# Designing a nanobody against an Azorhizobium response regulator

The target is a two-component response regulator from Azorhizobium, or possibly one domain of it.

Target sequence: MTAPLIAFIDDDPAIGEAIANFFAAYDYEAAVFNDAETFLASTAIDRADCIITDVRLGGMSGLDLLDRLRARPACPPVIVITAFPQDAIRNRALSAGATAFFLKPLPMDELLTSVMQALAKGFDGTQ

Starting nanobody (the binder), numbered sequentially like the target: QVQLQESGGGLVQAGGSLRLSCAASGNIRRFGVMGWYRQAPGKEREFVAAIAWNGITVYADSVKGRFTISRDNAKNTVYLQMNSLKPEDTAVYYCASGFNRYWGQGTQVTVSS

Co-folded model of the target and the binder:
């Protein structure tokens, strides 16, 4: 049994470091990726209990990543984040099945709450 | 090794209150997120409430406004104050740490109509 794993995809390494430090304080493990392609090729794709992705990435967008993940037989909760306050982005993310959507700068307490809710719902006694 | 010990369960009439406690001990330096789950006869175990060591709380919709989770970090103890109890709250209540890595033995709560 290991700590819950949060996969975080964002091309800004300073944001990735801050996220990893924040979640470590709550006994979460964080795996940070600079792009969707590296995440998709990693072992974290099969082990993540929650995925947090930025929309704008250097390669595939976070919304394209969300579509790819939701097409898999099993997909953990996916939270989408962005610096861009466009309703179209929010609506596309939620319609594609994102569990939550946040604008940057990230409201860290609300983000933690959403992760706690996502992980609690994923645990329902069947595992 | 982590050990979780629940107490405070019992029989109470509908509308009444109970306070559950969960004392945590072992070789872990802190308990980042602790929570309560419950399992009624014939049902799957369900989430009740969780609290982070910084005080952030999350509640299941079915208990919001009636139950309050709190913690005393100096004692490594988490509490669940259950008010306005209903017969459907009858269950074995389990304390959990590490998002279900460690479980207590459970404490029975029975709410009579």
């Amino acid at each position: 049994m290991t700590a819950p794993l949060i996969a975080f995809i964002d091309d800004d390494p300073a944001i990735g470091e801050a996220i990893a430090n924040f979640f470590a304080a709550y006994d979460y493990e964080a795996a940070v990726f600079n792009d969707a392609e590296t995440f998709l090729a990693s072992t974290a794709i099969d082990r993540a209990d929650c995925i947090i992705t930025d929309v704008r990435l250097g390669g595939m967008s976070g919304l394209d990543l969300l579509d790819r993940l939701r097409a898999r037989p099993a997909c953990p909760p996916v939270i989408v984040i962005t610096a861009f306050p466009q309703d179209a982005i929010r609506n596309r993310a939620l319609s594609a099945g994102a569990t939550a959507f946040f604008l940057k700068p990230l409201p860290m307490d609300e983000l933690l709450t959403s992760v706690m809710q996502a992980l609690a719902k994923g645990f329902d006694g069947t595992q | 090794q982590v050990q979780l010990q629940e107490s405070g369960g019992g029989l109470v009439q509908a509308g009444g209150s109970l306070r559950l406690s969960c004392a945590a001990s072992g070789n872990i330096r802190r308990f980042g997120v602790m929570g309560w789950y419950r399992q009624a006869p014939g049902k799957e175990r369900e989430f009740v409430a969780a609290i982070a060591w910084n005080g952030i709380t999350v509640y299941a919709d079915s208990v919001k406004g009636r139950f309050t989770i709190s913690r005393d970090n100096a004692k490594n103890t988490v509490y669940l104050q259950m008010n306005s109890l209903k017969p459907e709250d009858t269950a074995v209540y389990y304390c959990a740490s590490g998002f279900n890595r460690y479980w207590g033995q459970g404490t029975q709560v029975t709410v009579s109509s």

All structures and binding outcomes here are computational predictions, and none has been measured.

## The loops facing the target's Tyr26 and Met116

Round 1 makes the edit Val58→Ser in the binder's CDR2, where valine rests against the target's helical Met116 and Gln117. The edit is predicted to be deleterious. No reliable binding pose emerges, perhaps because a hydroxyl is a poor partner for the nonpolar methionine. The starting design remains the incumbent, the best so far and the basis for the next edit.

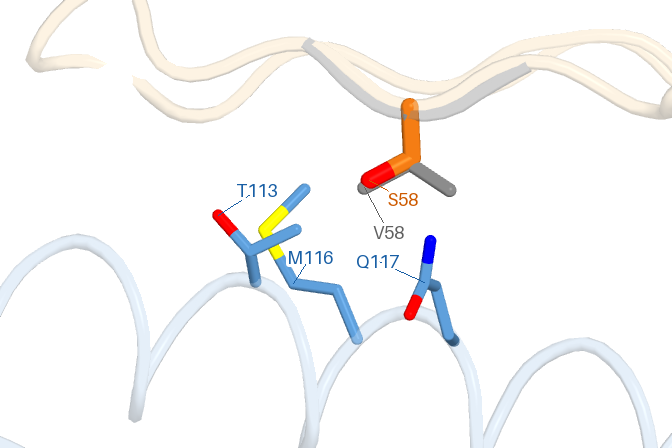
Val58→Ser, overlaid on the earlier pose near the target's Thr113, Met116 and Gln117, with the old side chain gray, the new one orange and target residues blue. Only one of the repeated predictions is pictured each time, with dashes for its possible hydrogen bonds; the discussion ignores those that don't recur across predictions.

Round 2 tries Phe99→Ile in CDR3, whose ring meets the target's Pro4, Tyr28, Met116 and Leu119. This is predicted to be neutral and is not kept. Isoleucine reaches only Pro4 and Tyr28, suggesting that the ring's longer reach is dispensable.

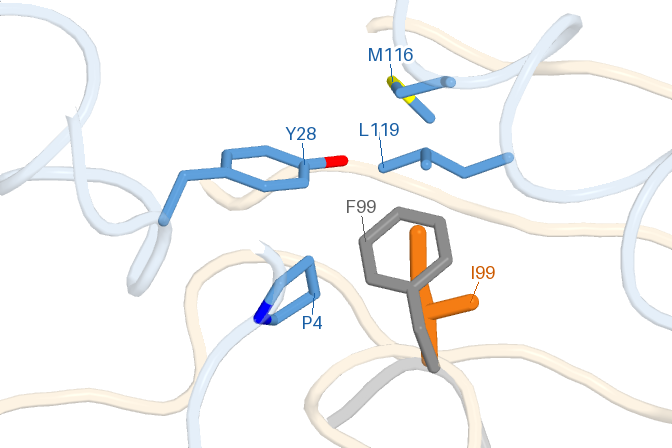
Phe99→Ile with the target's Pro4, Tyr28, Met116 and Leu119.

Round 3 tests Gly32→Ala in CDR1, where glycine grazes the target's Tyr26. The edit is predicted to be deleterious and is dropped. The pose becomes uncertain. A methyl group may restrict the loop without offering any compensating interaction.

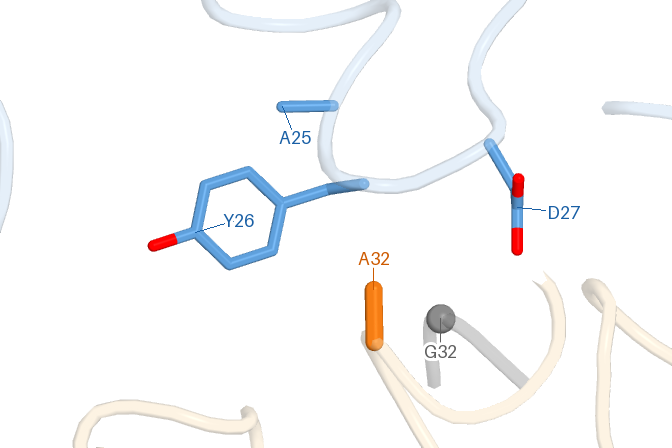
Gly32→Ala beside the target's Ala25, Tyr26 and Asp27.

Round 4 combines Gly32→Arg/Val58→Asn, replacing the glycine near the target's Tyr26 and the valine against Met116 and Gln117. The pair is predicted to be strongly deleterious, so the incumbent stands. There is no dependable pose. Asparagine may repeat serine's polar mismatch, but its effect cannot be separated from the arginine's.

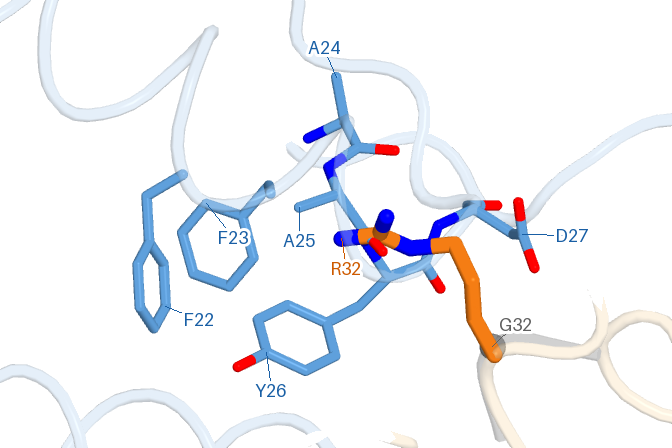
Gly32→Arg, overlaid on the earlier pose beside target residues Phe22 to Asp27.

Round 5 introduces Val33→Ile/Trp53→Phe. The CDR1 valine lightly contacts the target's Tyr26, Tyr28 and Met116, while the CDR2 tryptophan skims Tyr26. Together the edits are predicted to be beneficial, giving a new incumbent. Ile33 now fits against all those partners, and Phe53 settles against Tyr26. Closer nonpolar packing probably explains the gain, though either edit could be responsible.

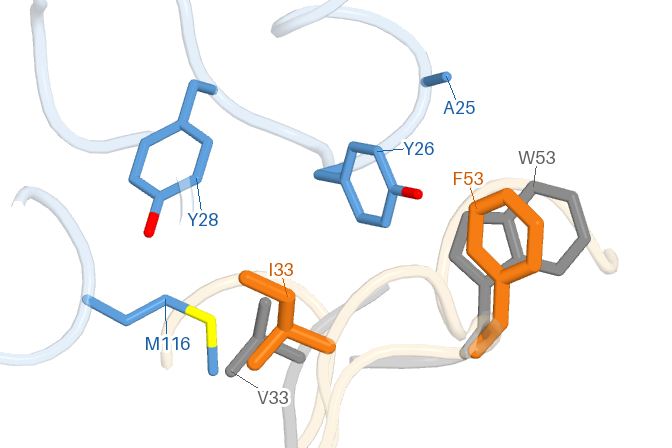
Val33→Ile/Trp53→Phe with the target's Ala25, Tyr26, Tyr28 and Met116.

## CDR2 and its neighbors

Round 6 makes Ala50→Ile at a CDR2 position just within reach of the target's Met116. The effect is predicted to be neutral, and alanine stays. Ile50 lies against Met116, the binder's Ile33 gains a backbone hydrogen bond to the target's Asp27, and its Asn100 meets Met1. Ile33 also loses the target's Tyr28, so gains and losses may cancel.

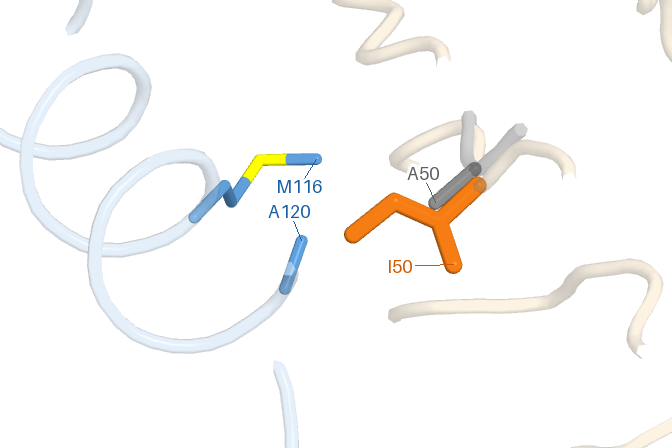
Ala50→Ile near the target's Met116 and Ala120.

Round 7 pairs Asn54→Gln/Arg101→Gly. The CDR2 asparagine leans on the target's Tyr26 and hydrogen-bonds to it and Asp109, whereas the CDR3 arginine has no consistent partner in the incumbent. The pair is predicted to be strongly deleterious and is discarded. The pose is unresolved. Glutamine's extra length could misplace the hydrogen bonds, or glycine could loosen CDR3.

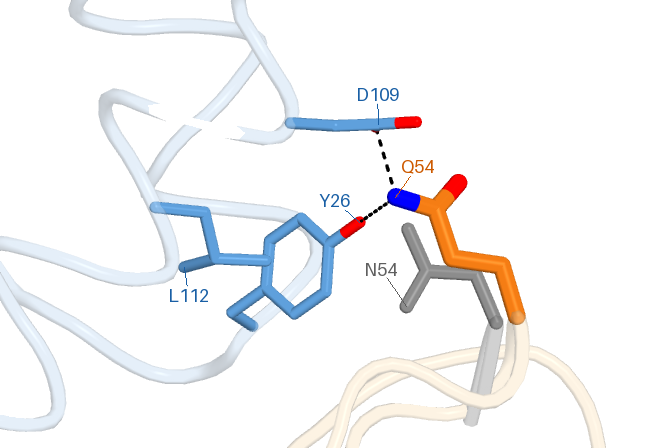
Asn54→Gln near the target's Tyr26, Asp109 and Leu112.

In round 8, Gly32→Phe/Phe53→Leu alters a glycine whose backbone hydrogen-bonds to the target's Asp27 and a ring that contacts Tyr26. Predicted to be strongly deleterious, the variant is set aside. It has no trustworthy pose. A rigid ring at 32 may crowd the target's surface, although the leucine could also contribute.

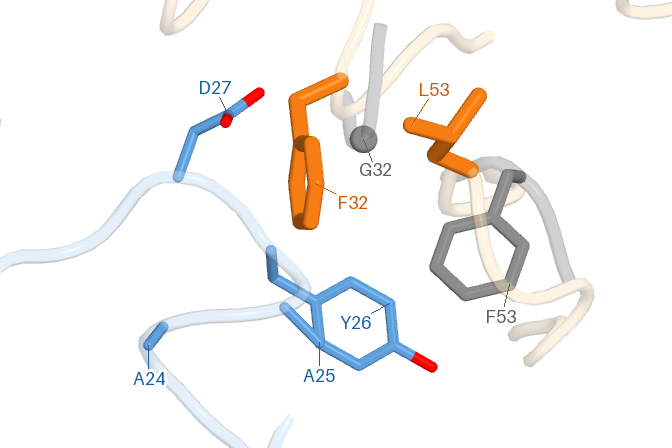
Gly32→Phe/Phe53→Leu beside the target's Ala24, Ala25, Tyr26 and Asp27.

Round 9 tries Val58→Met, again opposite the target's Met116 and Gln117. This edit is predicted to be strongly deleterious, and valine stays. No clear pose is found. Since methionine is nonpolar, the likely problem is size: this position seems to lie too near the helix for a long side chain.

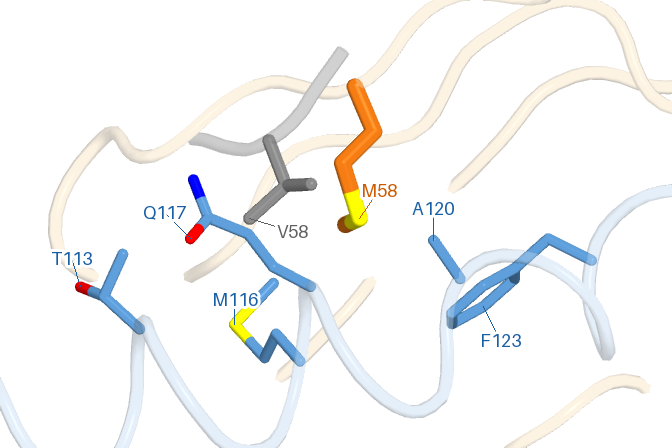
Val58→Met with the target's Thr113, Met116, Gln117, Ala120 and Phe123.

## The target's Ala25–Tyr28 stretch and nearby helix

Round 10 combines Arg30→Asn/Phe53→Met/Phe99→Val. Arg30 in CDR1 brushes the target's Asp27, Phe53 contacts Tyr26, and Phe99 now spans Ala3, Pro4 and Tyr26 to Tyr28. The set is predicted to be neutral and is not adopted. Asn30 still brushes Asp27, Met53 only skims Ala25 and Tyr26, and Val99 retains Pro4, Asp27 and Tyr28. Neither of the binder's rings appears essential.

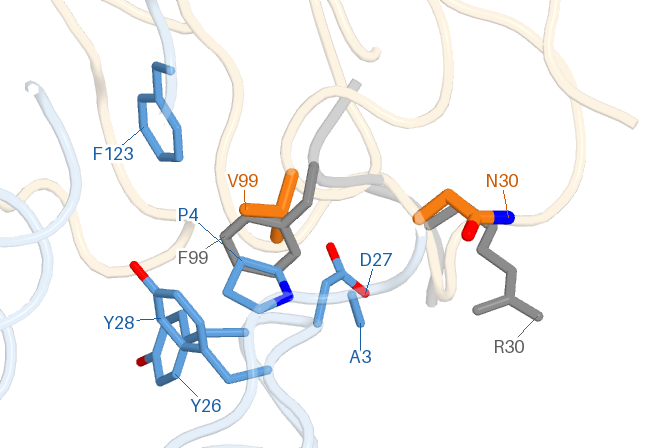
Phe99→Val/Arg30→Asn with the target's Ala3, Pro4, Tyr26, Asp27, Tyr28 and Phe123.

Round 11 tests Arg29→Val, at a CDR1 residue in marginal contact with the target's Asp27. The change is predicted to be neutral, leaving the incumbent in place. Valine finds no lasting partner, while the binder's Phe99 picks up the target's Phe123. The arginine's charge apparently contributes little.

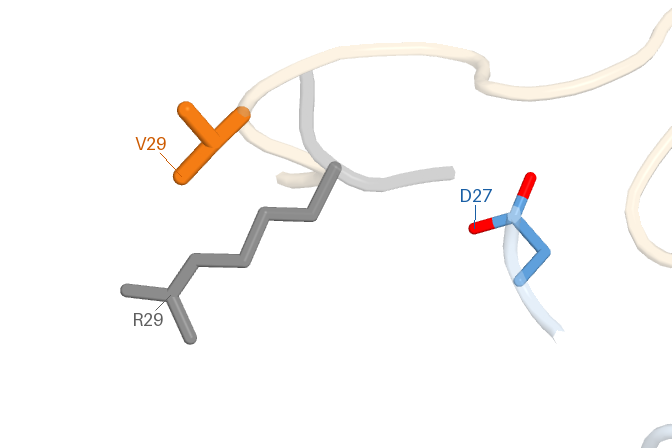
Arg29→Val near the target's Asp27.

Round 12 makes Gly32→Lys/Asn54→Asp/Gly98→Leu. Gly32 has its backbone bond to the target's Asp27, Asn54 bonds to Tyr26 and Asp109, and Gly98 in CDR3 has no regular contact. The combination is predicted to be beneficial and becomes the incumbent.

Lys32 lies along the target's Tyr26 and Asp27 and hydrogen-bonds to the Ala25 backbone. Asp54 keeps the Tyr26 bond but not the one to Asp109, and Leu98 reaches Ala120. Elsewhere, the binder's Val58 gains Thr113 and Arg101 gains Phe123, while its Ile33, Ala52 and Asn100 lose Tyr26, Met116 and Phe123, respectively. Lysine's slender, flexible chain and positive tip may suit this acidic edge better than the earlier replacements, but no edit is isolated.

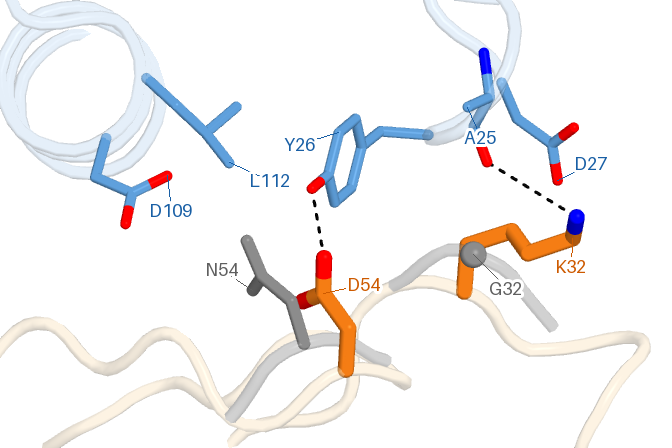
Gly32→Lys/Asn54→Asp with the target's Ala25, Tyr26, Asp27, Asp109 and Leu112.

Round 13 tries Val58→Ala, with valine now against the target's Thr113 and Met116. This is predicted to be beneficial and is carried forward. Alanine contacts Met116 and Gln117, and the backbone of the binder's Thr57 gains a hydrogen bond to Thr113. A methyl group probably lets CDR2 approach the helix while avoiding serine's polarity and methionine's bulk.

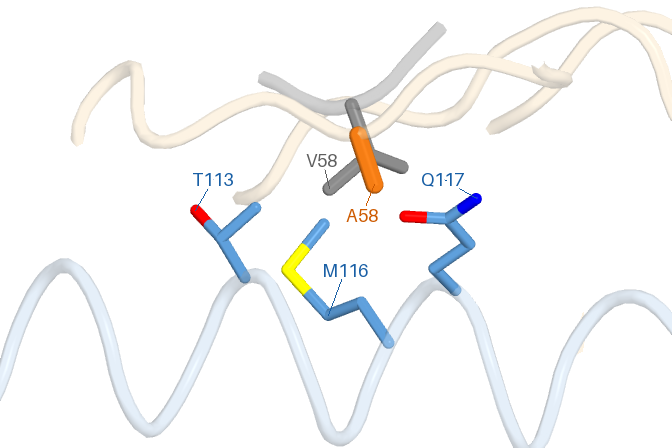
Val58→Ala with the target's Thr113, Met116 and Gln117.

## CDR3 and the target's terminal segments

Round 14 introduces Ile33→Leu/Ser97→Thr/Phe99→Leu. Ile33 contacts the target's Tyr28 and Met116, Ser97 has no stable partner, and Phe99 meets Pro4 and Tyr28. The edits are predicted to be deleterious and are dropped. Both leucines keep their predecessors' partners, Leu99 adds Asp27, and Thr97 remains uninvolved, so the contacts do not explain the loss.

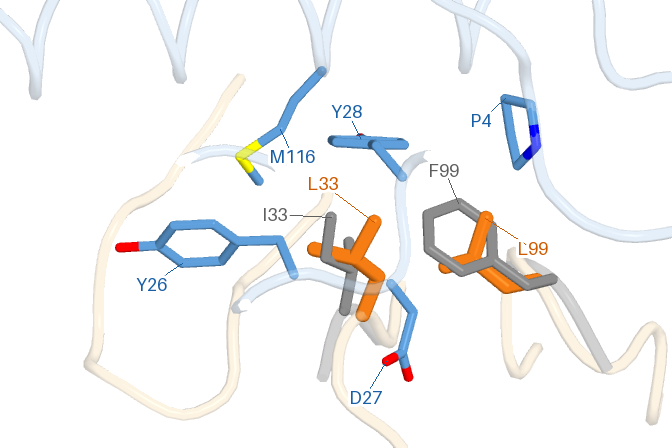
Phe99→Leu/Ile33→Leu with the target's Pro4, Tyr26, Asp27, Tyr28 and Met116.

Round 15 tests Tyr59→Phe/Leu98→Thr/Arg101→Phe. The backbone of Tyr59 in CDR2 hydrogen-bonds to the target's Gln117, Leu98 lies against Ala120 and Phe123, and Arg101 contacts Met1. This variant is predicted to be strongly deleterious, and the incumbent holds. No convincing pose results. Phenylalanine could keep the backbone bond at 59, so lost packing at 98 or lost charge at 101 seems a likelier cause.

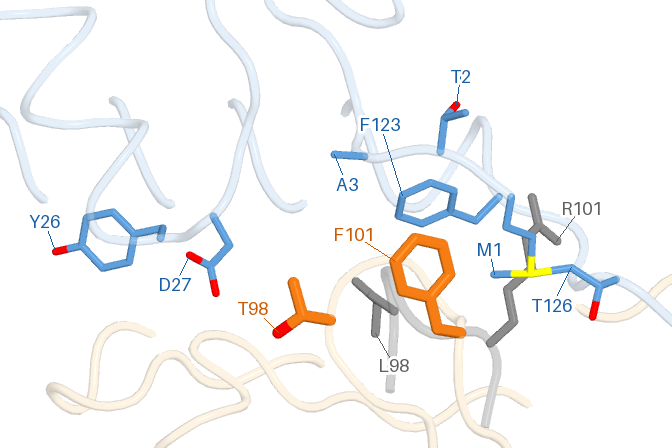
Arg101→Phe/Leu98→Thr near the target's Met1, Thr2, Ala3, Phe123 and Thr126.

Round 16 returns to Phe99→Ile, with the ring against the target's Pro4 and Tyr28. Here it is predicted to be beneficial and joins the incumbent. Isoleucine keeps those partners and adds Asp27, while the binder's Ile33 regains Tyr26. The same edit was neutral in round 2, suggesting that its compact shape pays off only with the intervening changes.

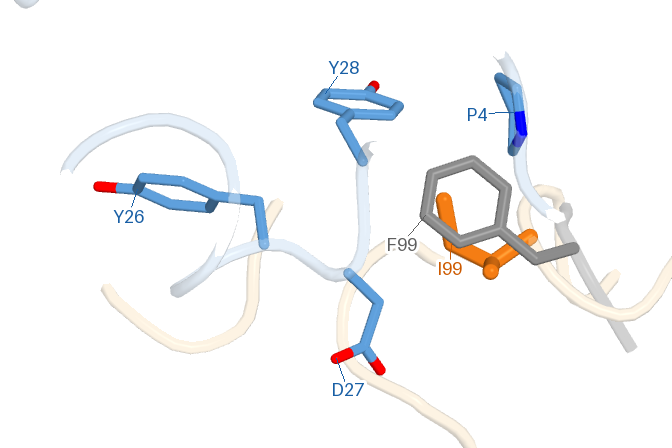
Phe99→Ile with the target's Pro4, Tyr26, Asp27 and Tyr28.

Round 17 combines Arg30→Gly/Phe31→Leu/Arg101→Gly. Neither CDR1 residue consistently touches the target, while Arg101 rests against its Met1 and Phe123. The set is predicted to be deleterious and is not kept. Gly30 grazes Asp27, Leu31 stays clear, and Gly101 only skims Met1, Phe123 and Gln127. Losing the long side chain at 101 is a plausible cause, though the CDR1 edits may matter too.

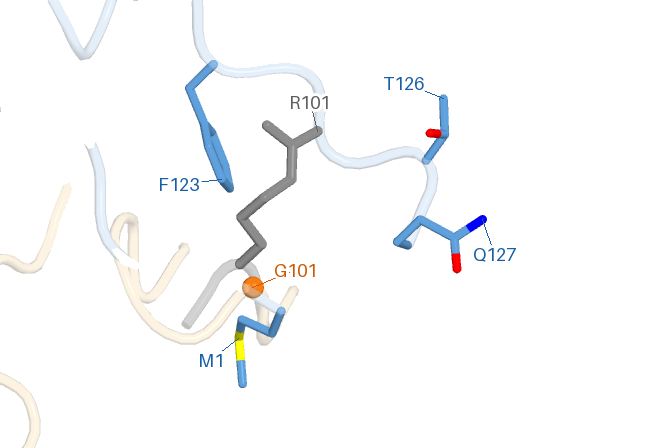
Arg101→Gly near the target's Met1, Phe123, Thr126 and Gln127.

Round 18 makes Ile28→Thr/Phe53→Ile/Asn100→Thr. Of these binder residues, only Phe53 has a steady partner, the target's Tyr26. The combination is predicted to be beneficial and becomes the incumbent. Thr28 and Ile53 make no lasting contact, and Thr100 brushes Met1. The binder's Leu98 loses Ala120 and Ile99 loses Pro4, but Arg101 gains a hydrogen bond to the target's Thr2 backbone and a salt bridge with Asp49. The benefit may therefore come indirectly, from repositioning CDR3.

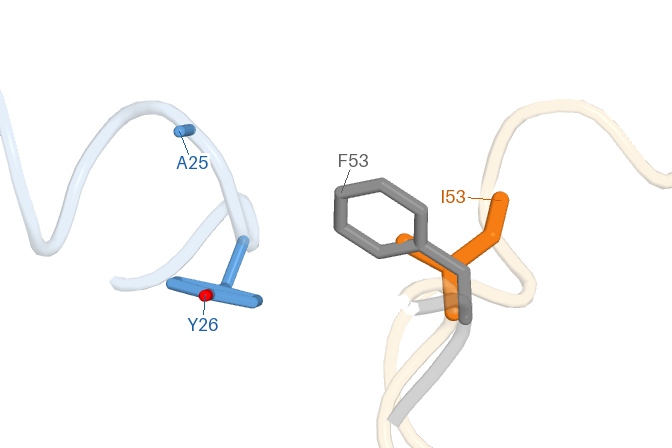
Phe53→Ile near the target's Ala25 and Tyr26.

## The interface as a whole

The round 18 design is the best overall, with a confidently modelled interface and a large predicted improvement over the start. It carries Ile28→Thr/Gly32→Lys/Val33→Ile/Trp53→Ile/Asn54→Asp/Val58→Ala/Gly98→Leu/Phe99→Ile/Asn100→Thr.

Final sequence: QVQLQESGGGLVQAGGSLRLSCAASGNTRRFKIMGWYRQAPGKEREFVAAIAIDGITAYADSVKGRFTISRDNAKNTVYLQMNSLKPEDTAVYYCASLITRYWGQGTQVTVSS

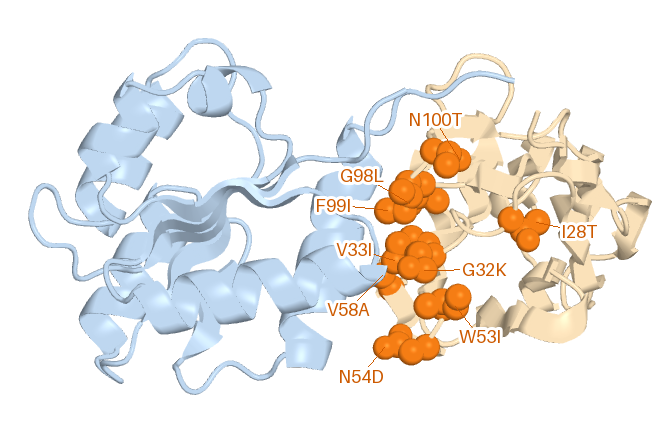
The final complex, with the target pale blue, the binder pale orange and side chains that differ from the start as orange spheres.

Against the target's Asp109–Ala120 helix, the predictions favor a close approach by CDR2. Binder position 58 does best with a small, nonpolar side chain, flanked by backbone hydrogen bonds from Thr57 and Tyr59. The binder's Phe47, Ala52 and Ile56, unchanged throughout, supply further packing.

Along the target's Ala25–Tyr28 stretch, they favor isoleucine at binder positions 33 and 99, a short hydrogen-bonding residue at 54, and lysine at 32, which ends up in a salt bridge with Asp27. Position 53 needs no aromatic ring.

At the target's termini, the favored design gathers the binder's Tyr37, Ala96, Leu98 and Trp103 around Phe123. Binder residues 101 to 104 engage the target's Thr126 and Gln127, and Arg101 also reaches Asp49.

The predictions most clearly disfavor serine or methionine at binder position 58 and alanine at 32. They also caution against arginine or phenylalanine at 32, glutamine at 54, threonine at 98 and replacing Arg101, although these edits were tested only in combinations.